Designing a nanobody against an S1 RNA-binding domain-containing protein

The target is the S1 RNA-binding domain-containing protein of Bhargavaea beijingensis.

Target sequence: MLSPAQEEEKKRLAEERKRQPKERKRSAKKLADLKPGTRVKGKVRRLQPYGAFVDVGAEKDGLVHISKMAPVRVNDPGEIVQPGDTVAVWIESVDPSASKITLTMIGPEENEKSGSRRG

Starting nanobody, numbered sequentially along its chain: QVQLVESGGGLVQAGGSLRLSCAASGYNISRAMLGWFRQAPGKEREGVAAMSERRGSRLYADSVKGRFTISRDKGKNTVYLQMDSLKPEDTATYYCAALSLDVEVETWAQWGQGTQVTVSS

The predicted pose of the binder on its target:
């Protein structure tokens, strides 16, 4: 049973915890919980000449290399995505020791559909 | 259900032109990246051209740049590949594809049945 003073202190601490927007990434999925081969929704954060960094809800952004952005030659990631875009990506690999998530926008062949074979 | 149907292939002499069409049904092509691909006997399928409405981008393989033009008619829900200055090495089965960027679509790529282009020397 808490005294009035203990109730007030507990309430104040809870309010302090609510004022930690920088801590939102702590609720993100850990790298060990990511499954290669999984298709996930991501939000494009920034572009570099070699690819795009994408927030997939994990503790780190993942990288889509420019060669994995389309099955036709891409010369600049901005031809395909821009910061703020929501995109579907596959988790290609996860390296927890390097804190790296490798992503691809080119899906596996079994997730494709041919009109002649499917119709 | 999304369906893509290619047409416009045929036999043409080197230096000639063809225009391929890809009619889509069951899907608004404005929401996808659209591409043309080709596969010659004994070779891997390769990307030839693609376009993104979201970004306004047109992409081309180096081997066809300056000779091929991808375009579309949103009113007819159709994408085209204008092929000019054709060469024997352009001989292949040409496929249209819609490439989804949305996670809610299990199928990330939807392919047509293909149309044959044969360029005689």
């Amino acid at each position: 049973m808490l005294s009035p003073a203990q109730e007030e202190e507990k309430k104040r601490l809870a309010e302090e915890r609510k004022r930690q927007p920088k801590e939102r990434k702590r609720s993100a999925k850990k790298l060990a919980d990511l499954k290669p081969g999984t298709r996930v929704k991501g939000k494009v954060r920034r572009l570099q000449p070699y690819g795009a960094f994408v927030d997939v809800g994990a503790e780190k952004d993942g990288l889509v290399h420019i060669s994995k952005m389309a099955p036709v030659r891409v010369n600049d990631p901005g031809e395909i995505v821009q910061p703020g875009d929501t995109v579907a990506v596959w988790i290609e690999s996860v390296d927890p020791s390097a804190s790296k998530i490798t992503l691809t926008m080119i899906g596996p062949e079994e997730n494709e559909k041919s009109g002649s074979r499917r119709g | 259900q999304v369906q893509l149907v290619e047409s416009g292939g045929g036999l043409v002499q080197a230096g000639g032109s063809l225009r391929l069409s890809c009619a889509a049904s069951g899907y608004n092509i404005s929401r996808a990246m659209l591409g043309w691909f080709r596969q010659a006997p004994g070779k891997e399928r390769e990307g030839v051209a693609a376009m993104s409405e979201r970004r306004g981008s047109r992409l081309y393989a180096d081997s066809v740049k300056g000779r091929f033009t991808i375009s579309r008619d949103k009113g007819k829900n159709t994408v085209y590949l204008q092929m000019d200055s054709l060469k024997p090495e352009d001989t292949a089965t040409y496929y249209c594809a819609a490439l989804s960027l949305d996670v809610e679509v299990e199928t990330w790529a939807q392919w047509g049945q293909g149309t044959q282009v044969t360029v005689s020397s």

All structures and binding outcomes here are computed predictions, and none has been measured in an experiment.

Step 1. Q: What happens when the starting binder takes L59I in CDR2 and L99K in CDR3? A: Predicted affinity falls, so the start remains the current lead. I59 stays beside target E79 but trades target V72 for V74. K99 gives up leucine's nonpolar contact with target P71 and hydrogen-bonds to the target's M105 backbone. The binder shifts, and the new bond may not repay the lost packing.

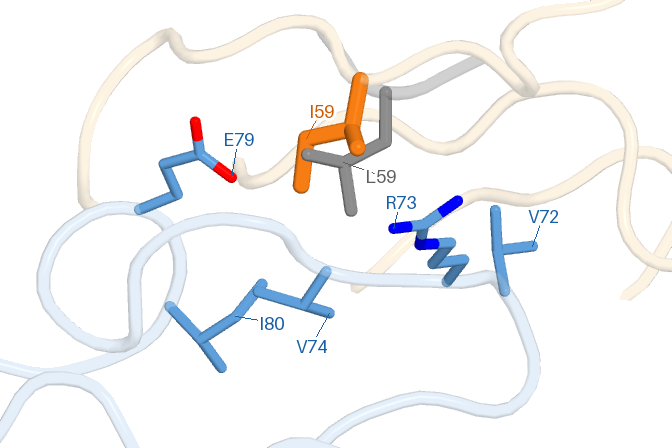
L59I near target V72, V74 and E79, with the old side chain gray, the new one orange and target residues blue. These views use one predicted model apiece and draw its polar contacts as dashes; some don't hold up in repeat predictions, and the text doesn't count them.

Step 2. Q: How does L59P fare alongside T107M in CDR3? A: The pair is predicted to destabilize the complex and is dropped. P59 leaves target V72 and E79 for V74, while M107 loses threonine's contacts with target E112 and K113. In the altered pose, binder W108 also parts from target I106 and G107, suggesting that the disturbance spreads along CDR3.

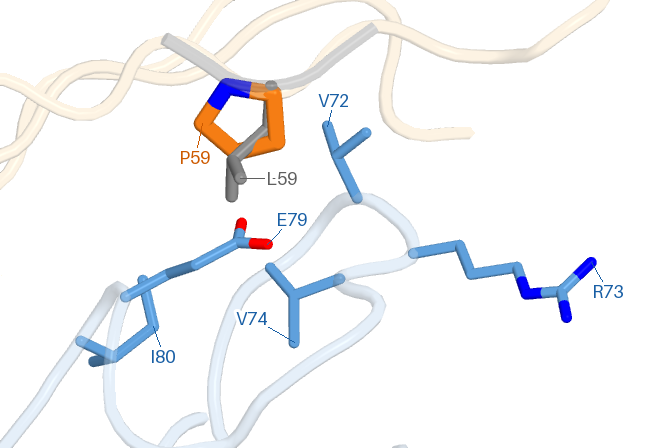
L59P with target V72, V74 and E79.

Step 3. Q: What do M33L in CDR1 and V103P in CDR3 do? A: They come out ahead in the prediction and enter the current lead. L33 keeps target I80 but releases A70. P103 still meets target K41 and A88, exchanging R39 and V40 for T86 and V87. Proline's rigid ring may steady the loop against this strand, though either mutation could account for the gain.

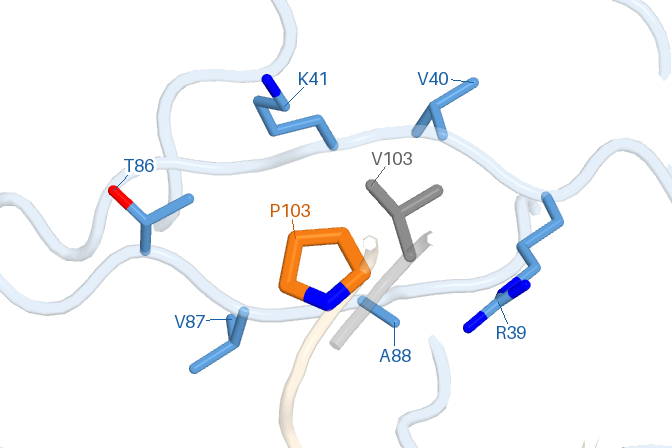
V103P with target R39, K41, T86, V87 and A88.

Step 4. Q: What follows from R55A in CDR2 and Q110K in CDR3? A: Predicted affinity falls sharply, and the current lead stands. Alanine still touches target E79, but lacks the reach and charge for arginine's contact with target Q82 and salt bridge to D85. K110 loses glutamine's contact with target K113, perhaps because like charges repel.

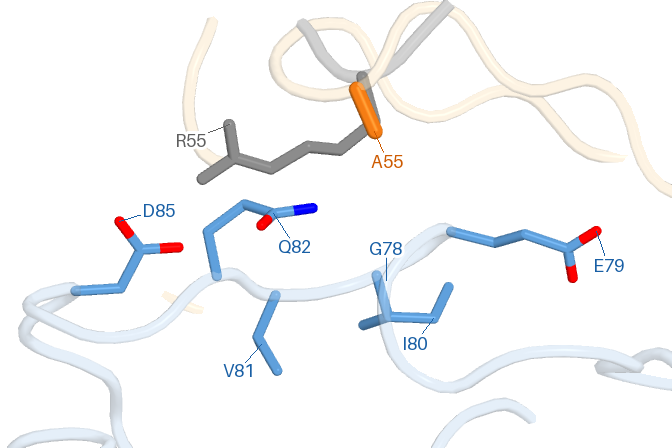
R55A with target E79, Q82 and D85.

Step 5. Q: How does CDR3 respond to E104Y, T107P and W108Y? A: The set is computed to be strongly unfavorable and is discarded. Y104 replaces a salt bridge to target K41 with a hydrogen bond. P107 moves from target E112 and K113 to R39 and W90. Binder W108 lay against target W90, I106 and G107 and bonded to the nearby backbone, whereas Y108 rests only on target E110.

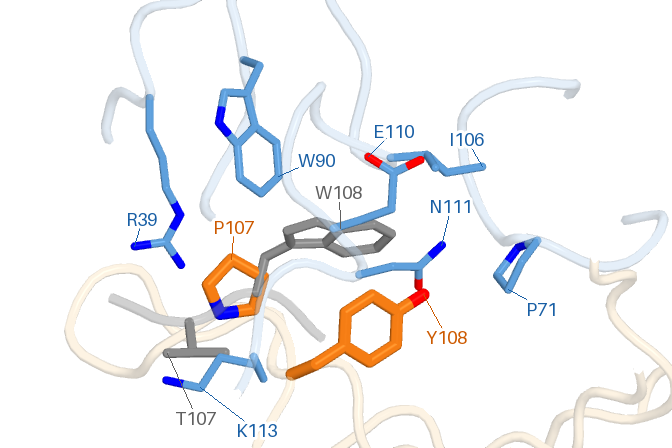
W108Y and T107P with target R39, W90, I106, E110 and K113.

Step 6. Q: What about R54Y and S57L in CDR2, with D102Y in CDR3? A: This variant comes out far behind in the prediction. Neutral Y54 loses the salt bridge to target D85, and L57 lacks the hydroxyl that bonded to the target's E79 backbone. Y102 touches target K41 and T86 but forfeits a backbone hydrogen bond to R39. The binder moves, plausibly because these polar anchors are gone.

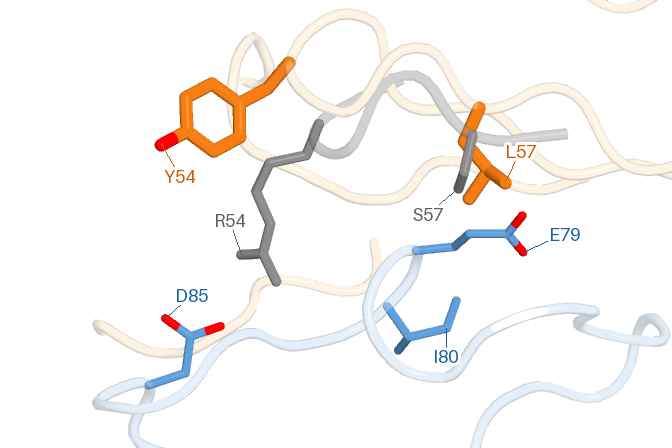
R54Y and S57L with target E79, I80 and D85.

Step 7. Q: Where do L33H in CDR1 and E104D and T107M in CDR3 take the design? A: They are predicted to destabilize the complex substantially. H33 adds a hydrogen bond to the target's I80 backbone, but D104 loses the salt bridge to target K41, possibly because aspartate is shorter. As the binder repositions, M107 leaves target E112 and K113 and only grazes R39.

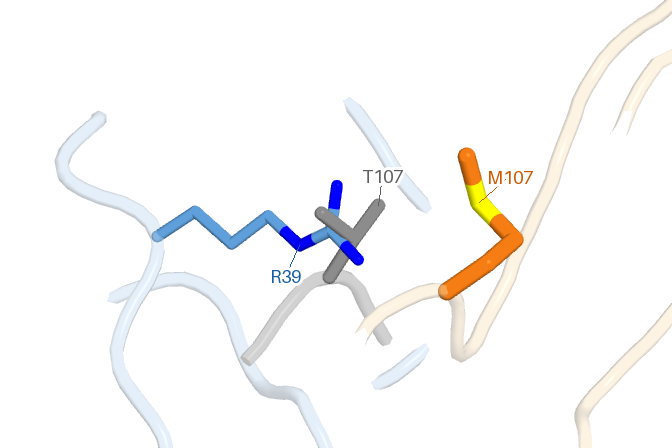
T107M near target R39, with the old binder overlaid on the new pose.

Step 8. Q: What is the effect of D102S and T107P, both in CDR3? A: Predicted affinity falls steeply, leaving the current lead in place. S102 loses the backbone hydrogen bond to target R39, and P107 exchanges target E112 and K113 for a faint touch on W90. The binder shifts and its L99 leaves target P71. Proline's constrained backbone may suit position 107 less well than 103.

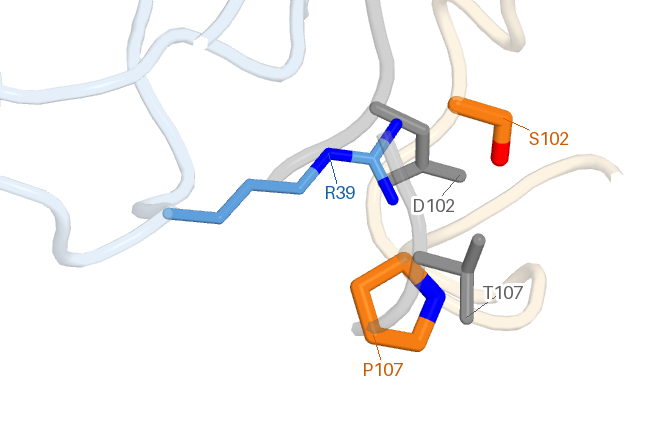
T107P and D102S near target R39, with the old binder overlaid on the new pose.

Step 9. Q: How do L33I in CDR1 and W108Y in CDR3 compare with the current lead? A: They come out about level in the prediction and are not adopted. I33 meets target I80 as leucine did. Y108 gives up target N111 and E112 but retains W90, I106 and G107, including the hydrogen bond to the G107 backbone. A smaller aromatic ring apparently can serve here.

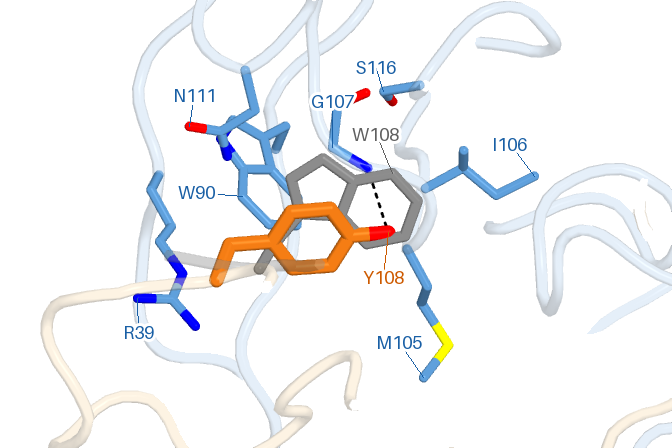
W108Y with target W90, I106, G107 and N111.

Step 10. Q: What happens with R55V and L59W in CDR2, plus P103W in CDR3? A: The trio is computed to be highly unfavorable. No reliable arrangement of the complex emerges, so new contacts cannot explain the result. Valine removes the charge that paired with target D85, and the tryptophans might crowd target E79 and the stretch from T86 to A88, but that is conjecture.

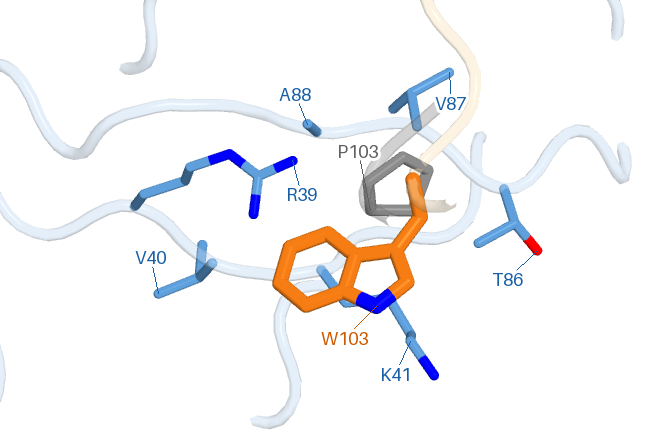
P103W with target K41, T86, V87 and A88.

Step 11. Q: What comes of L33M in CDR1, R55P in CDR2 and A109Q in CDR3? A: The variant comes out behind in the prediction. Restoring M33 recovers target A70, but P55 loses target E79, Q82 and the D85 salt bridge. Q109 merely brushes target E110, where alanine touched E112 and paired backbones with K113. The repositioned binder gains contacts elsewhere, apparently too weak to compensate.

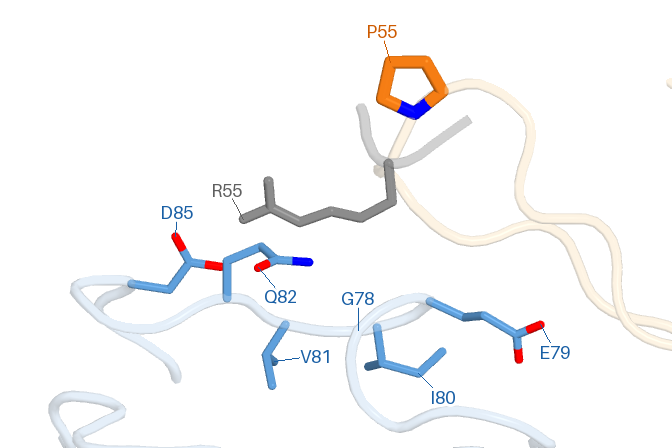
R55P with target E79, Q82 and D85.

Step 12. Q: How do S57H and L59Y in CDR2 fare with V105E in CDR3? A: Predicted affinity falls a long way. H57 and Y59 both hydrogen-bond to target E79, though serine's bond to its backbone disappears, and E105 preserves the backbone bond to target R39. The binder shifts, pulling its F37 and A50 off target V72. The larger CDR2 side chains may gain polar bonds at the expense of fit.

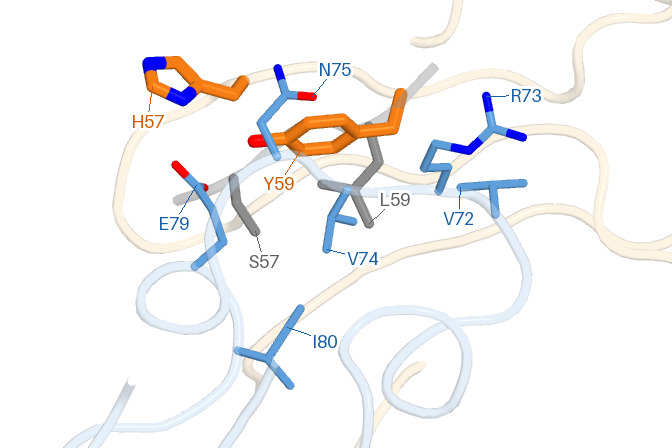
L59Y and S57H with target V72, V74, N75 and E79.

Step 13. Q: What do A50L and L59E in CDR2 do with P103I in CDR3? A: They are predicted to destabilize the complex greatly. The binder's placement is too uncertain to read contacts from. Leucine may be too large where A50 met target V72, and E59 could repel target E79, but neither explanation is separable from the loss of P103.

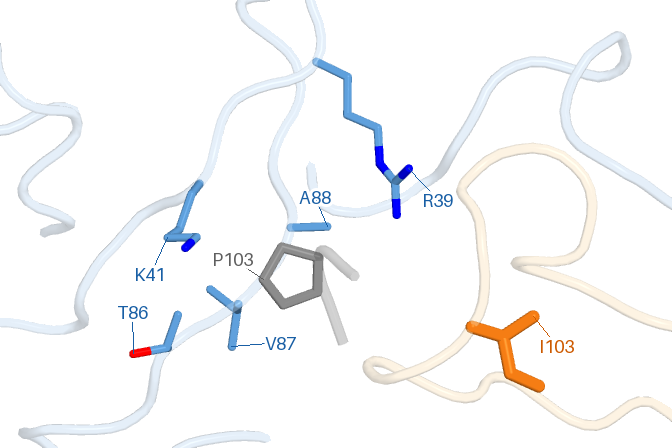
P103I with target K41, T86, V87 and A88, the variant overlaid on the earlier design's pose.

Step 14. Q: What if T107D accompanies W108Y in CDR3? A: The combination is computed to be unfavorable and is set aside. D107 loses target E112 and K113, and Y108 retains only target W90. Binder A109 also loses its backbone pairing with target K113. Since tyrosine is tolerated in step 9, aspartate is the likelier cause, although this comparison does not isolate it.

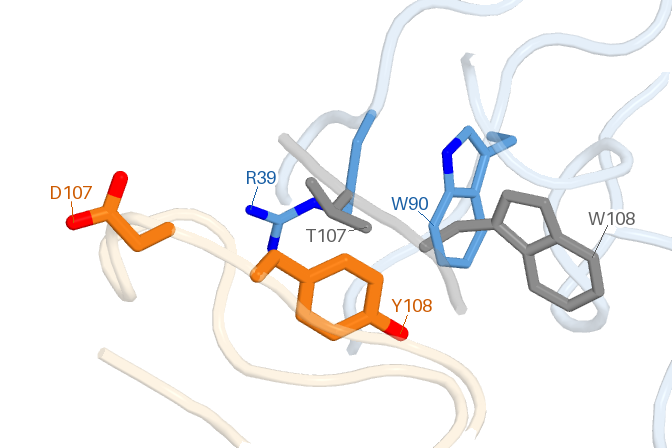
W108Y and T107D near target R39 and W90, with the old binder overlaid on the new pose.

Step 15. Q: How does CDR2 handle R54G and L59I? A: The pair comes out well behind in the prediction. I59 extends its contacts from target E79 to V74 and I80, while glycine abolishes the salt bridge to target D85. The lost charge and a floppier loop are plausible causes, though L59I also appears in the unfavorable step 1.

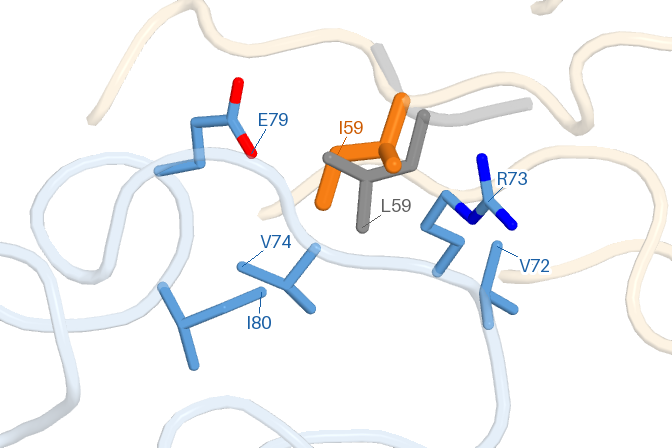
L59I with target V74, E79 and I80.

Step 16. Q: What results from W108I and A109W in CDR3? A: Predicted affinity falls, and the current lead holds. I108 touches target R39 and W90 but loses tryptophan's hydrogen bonds to the target backbone. W109 reaches target P71 and I106, bonding to the I106 backbone, yet abandons E112 and K113. Binder L99 also leaves target P71, so the relocated ring may displace packing as well as add it.

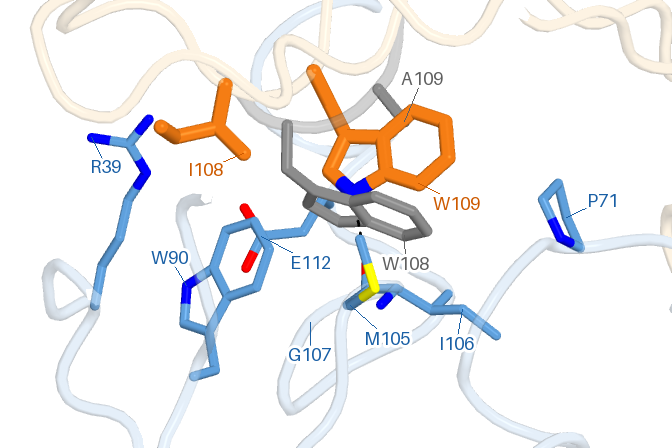
W108I and A109W with target R39, P71, W90, I106 and E112.

Step 17. Q: What about S52L in CDR2, with E106A and W108Y in CDR3? A: These mutations are predicted to stabilize the complex and all join the current lead. Binder S52 only skimmed target E79, whereas L52 rests on the nonpolar target I80, and binder L33 moves from I80 to A70. A106 turns glancing contacts into a backbone hydrogen bond with target R39. Y108 meets target W90, G107 and E110, keeping the G107 backbone bond. The new packing and hydrogen bond could both contribute.

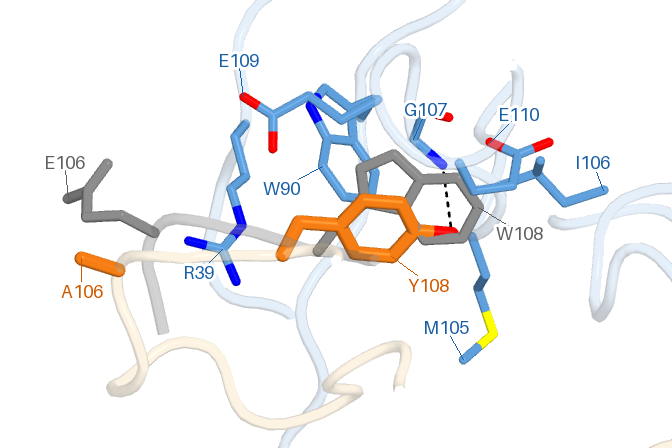
W108Y and E106A with target R39, W90, G107 and E110.

Step 18. Q: How do D102S and E104Y in CDR3 fare? A: They are computed to be markedly unfavorable and are not kept. Neither new residue holds a consistent contact, so the backbone hydrogen bond to target R39 and salt bridge to K41 vanish. Binder V105 loses its R39 bond too. Removing these negative charges probably loosens the loop from this basic patch.

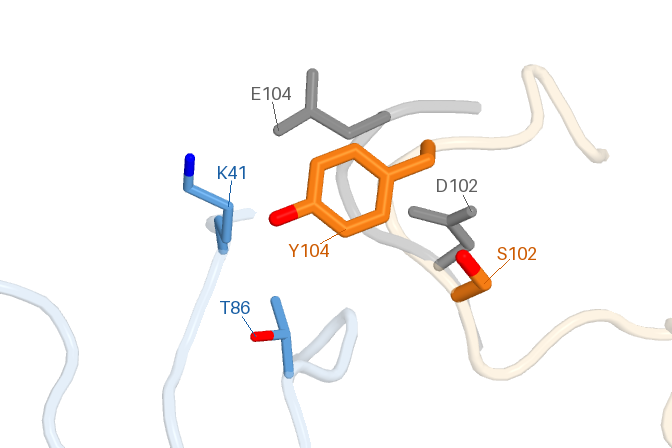
D102S and E104Y with target K41 and T86.

The best design overall comes from step 17. It carries M33L, S52L, V103P, E106A and W108Y, and comes out far ahead of the start in the prediction, with a confidently modelled interface.

Final sequence: QVQLVESGGGLVQAGGSLRLSCAASGYNISRALLGWFRQAPGKEREGVAAMLERRGSRLYADSVKGRFTISRDKGKNTVYLQMDSLKPEDTATYYCAALSLDPEVATYAQWGQGTQVTVSS

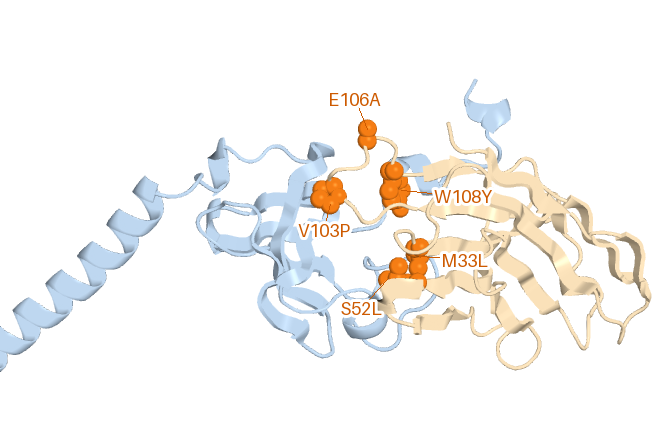
The final complex, with the target pale blue, the binder pale orange and side chains that differ from the start as orange spheres.

So what does this target want? The predictions favor complementary charges: binder R54 and R55 at target D85, binder E104 at target K41, and binder D62 at target R73. They also favor a CDR3 whose backbone bonds to target R39 through D102, V105 and A106, and to target A88 through L101, with compact P103 against target T86 to A88.

For packing, the predictions favor leucines at binder positions 33, 52, 59 and 99, meeting target A70, I80, V72 and P71 respectively. Small A50 sits on target V72, and S57 supplies a hydroxyl for the target's E79 backbone. Position 108 appears to suit an aromatic residue that both lies against target W90 and bonds to the G107 backbone.

The predictions argue against removing the CDR2 arginines, replacing binder D102, E104, L59 or T107 with the residues tried, or adding bulk at 50, 57, 103 or 109. Because every mutation comes with others, these cautions describe combinations more firmly than single positions.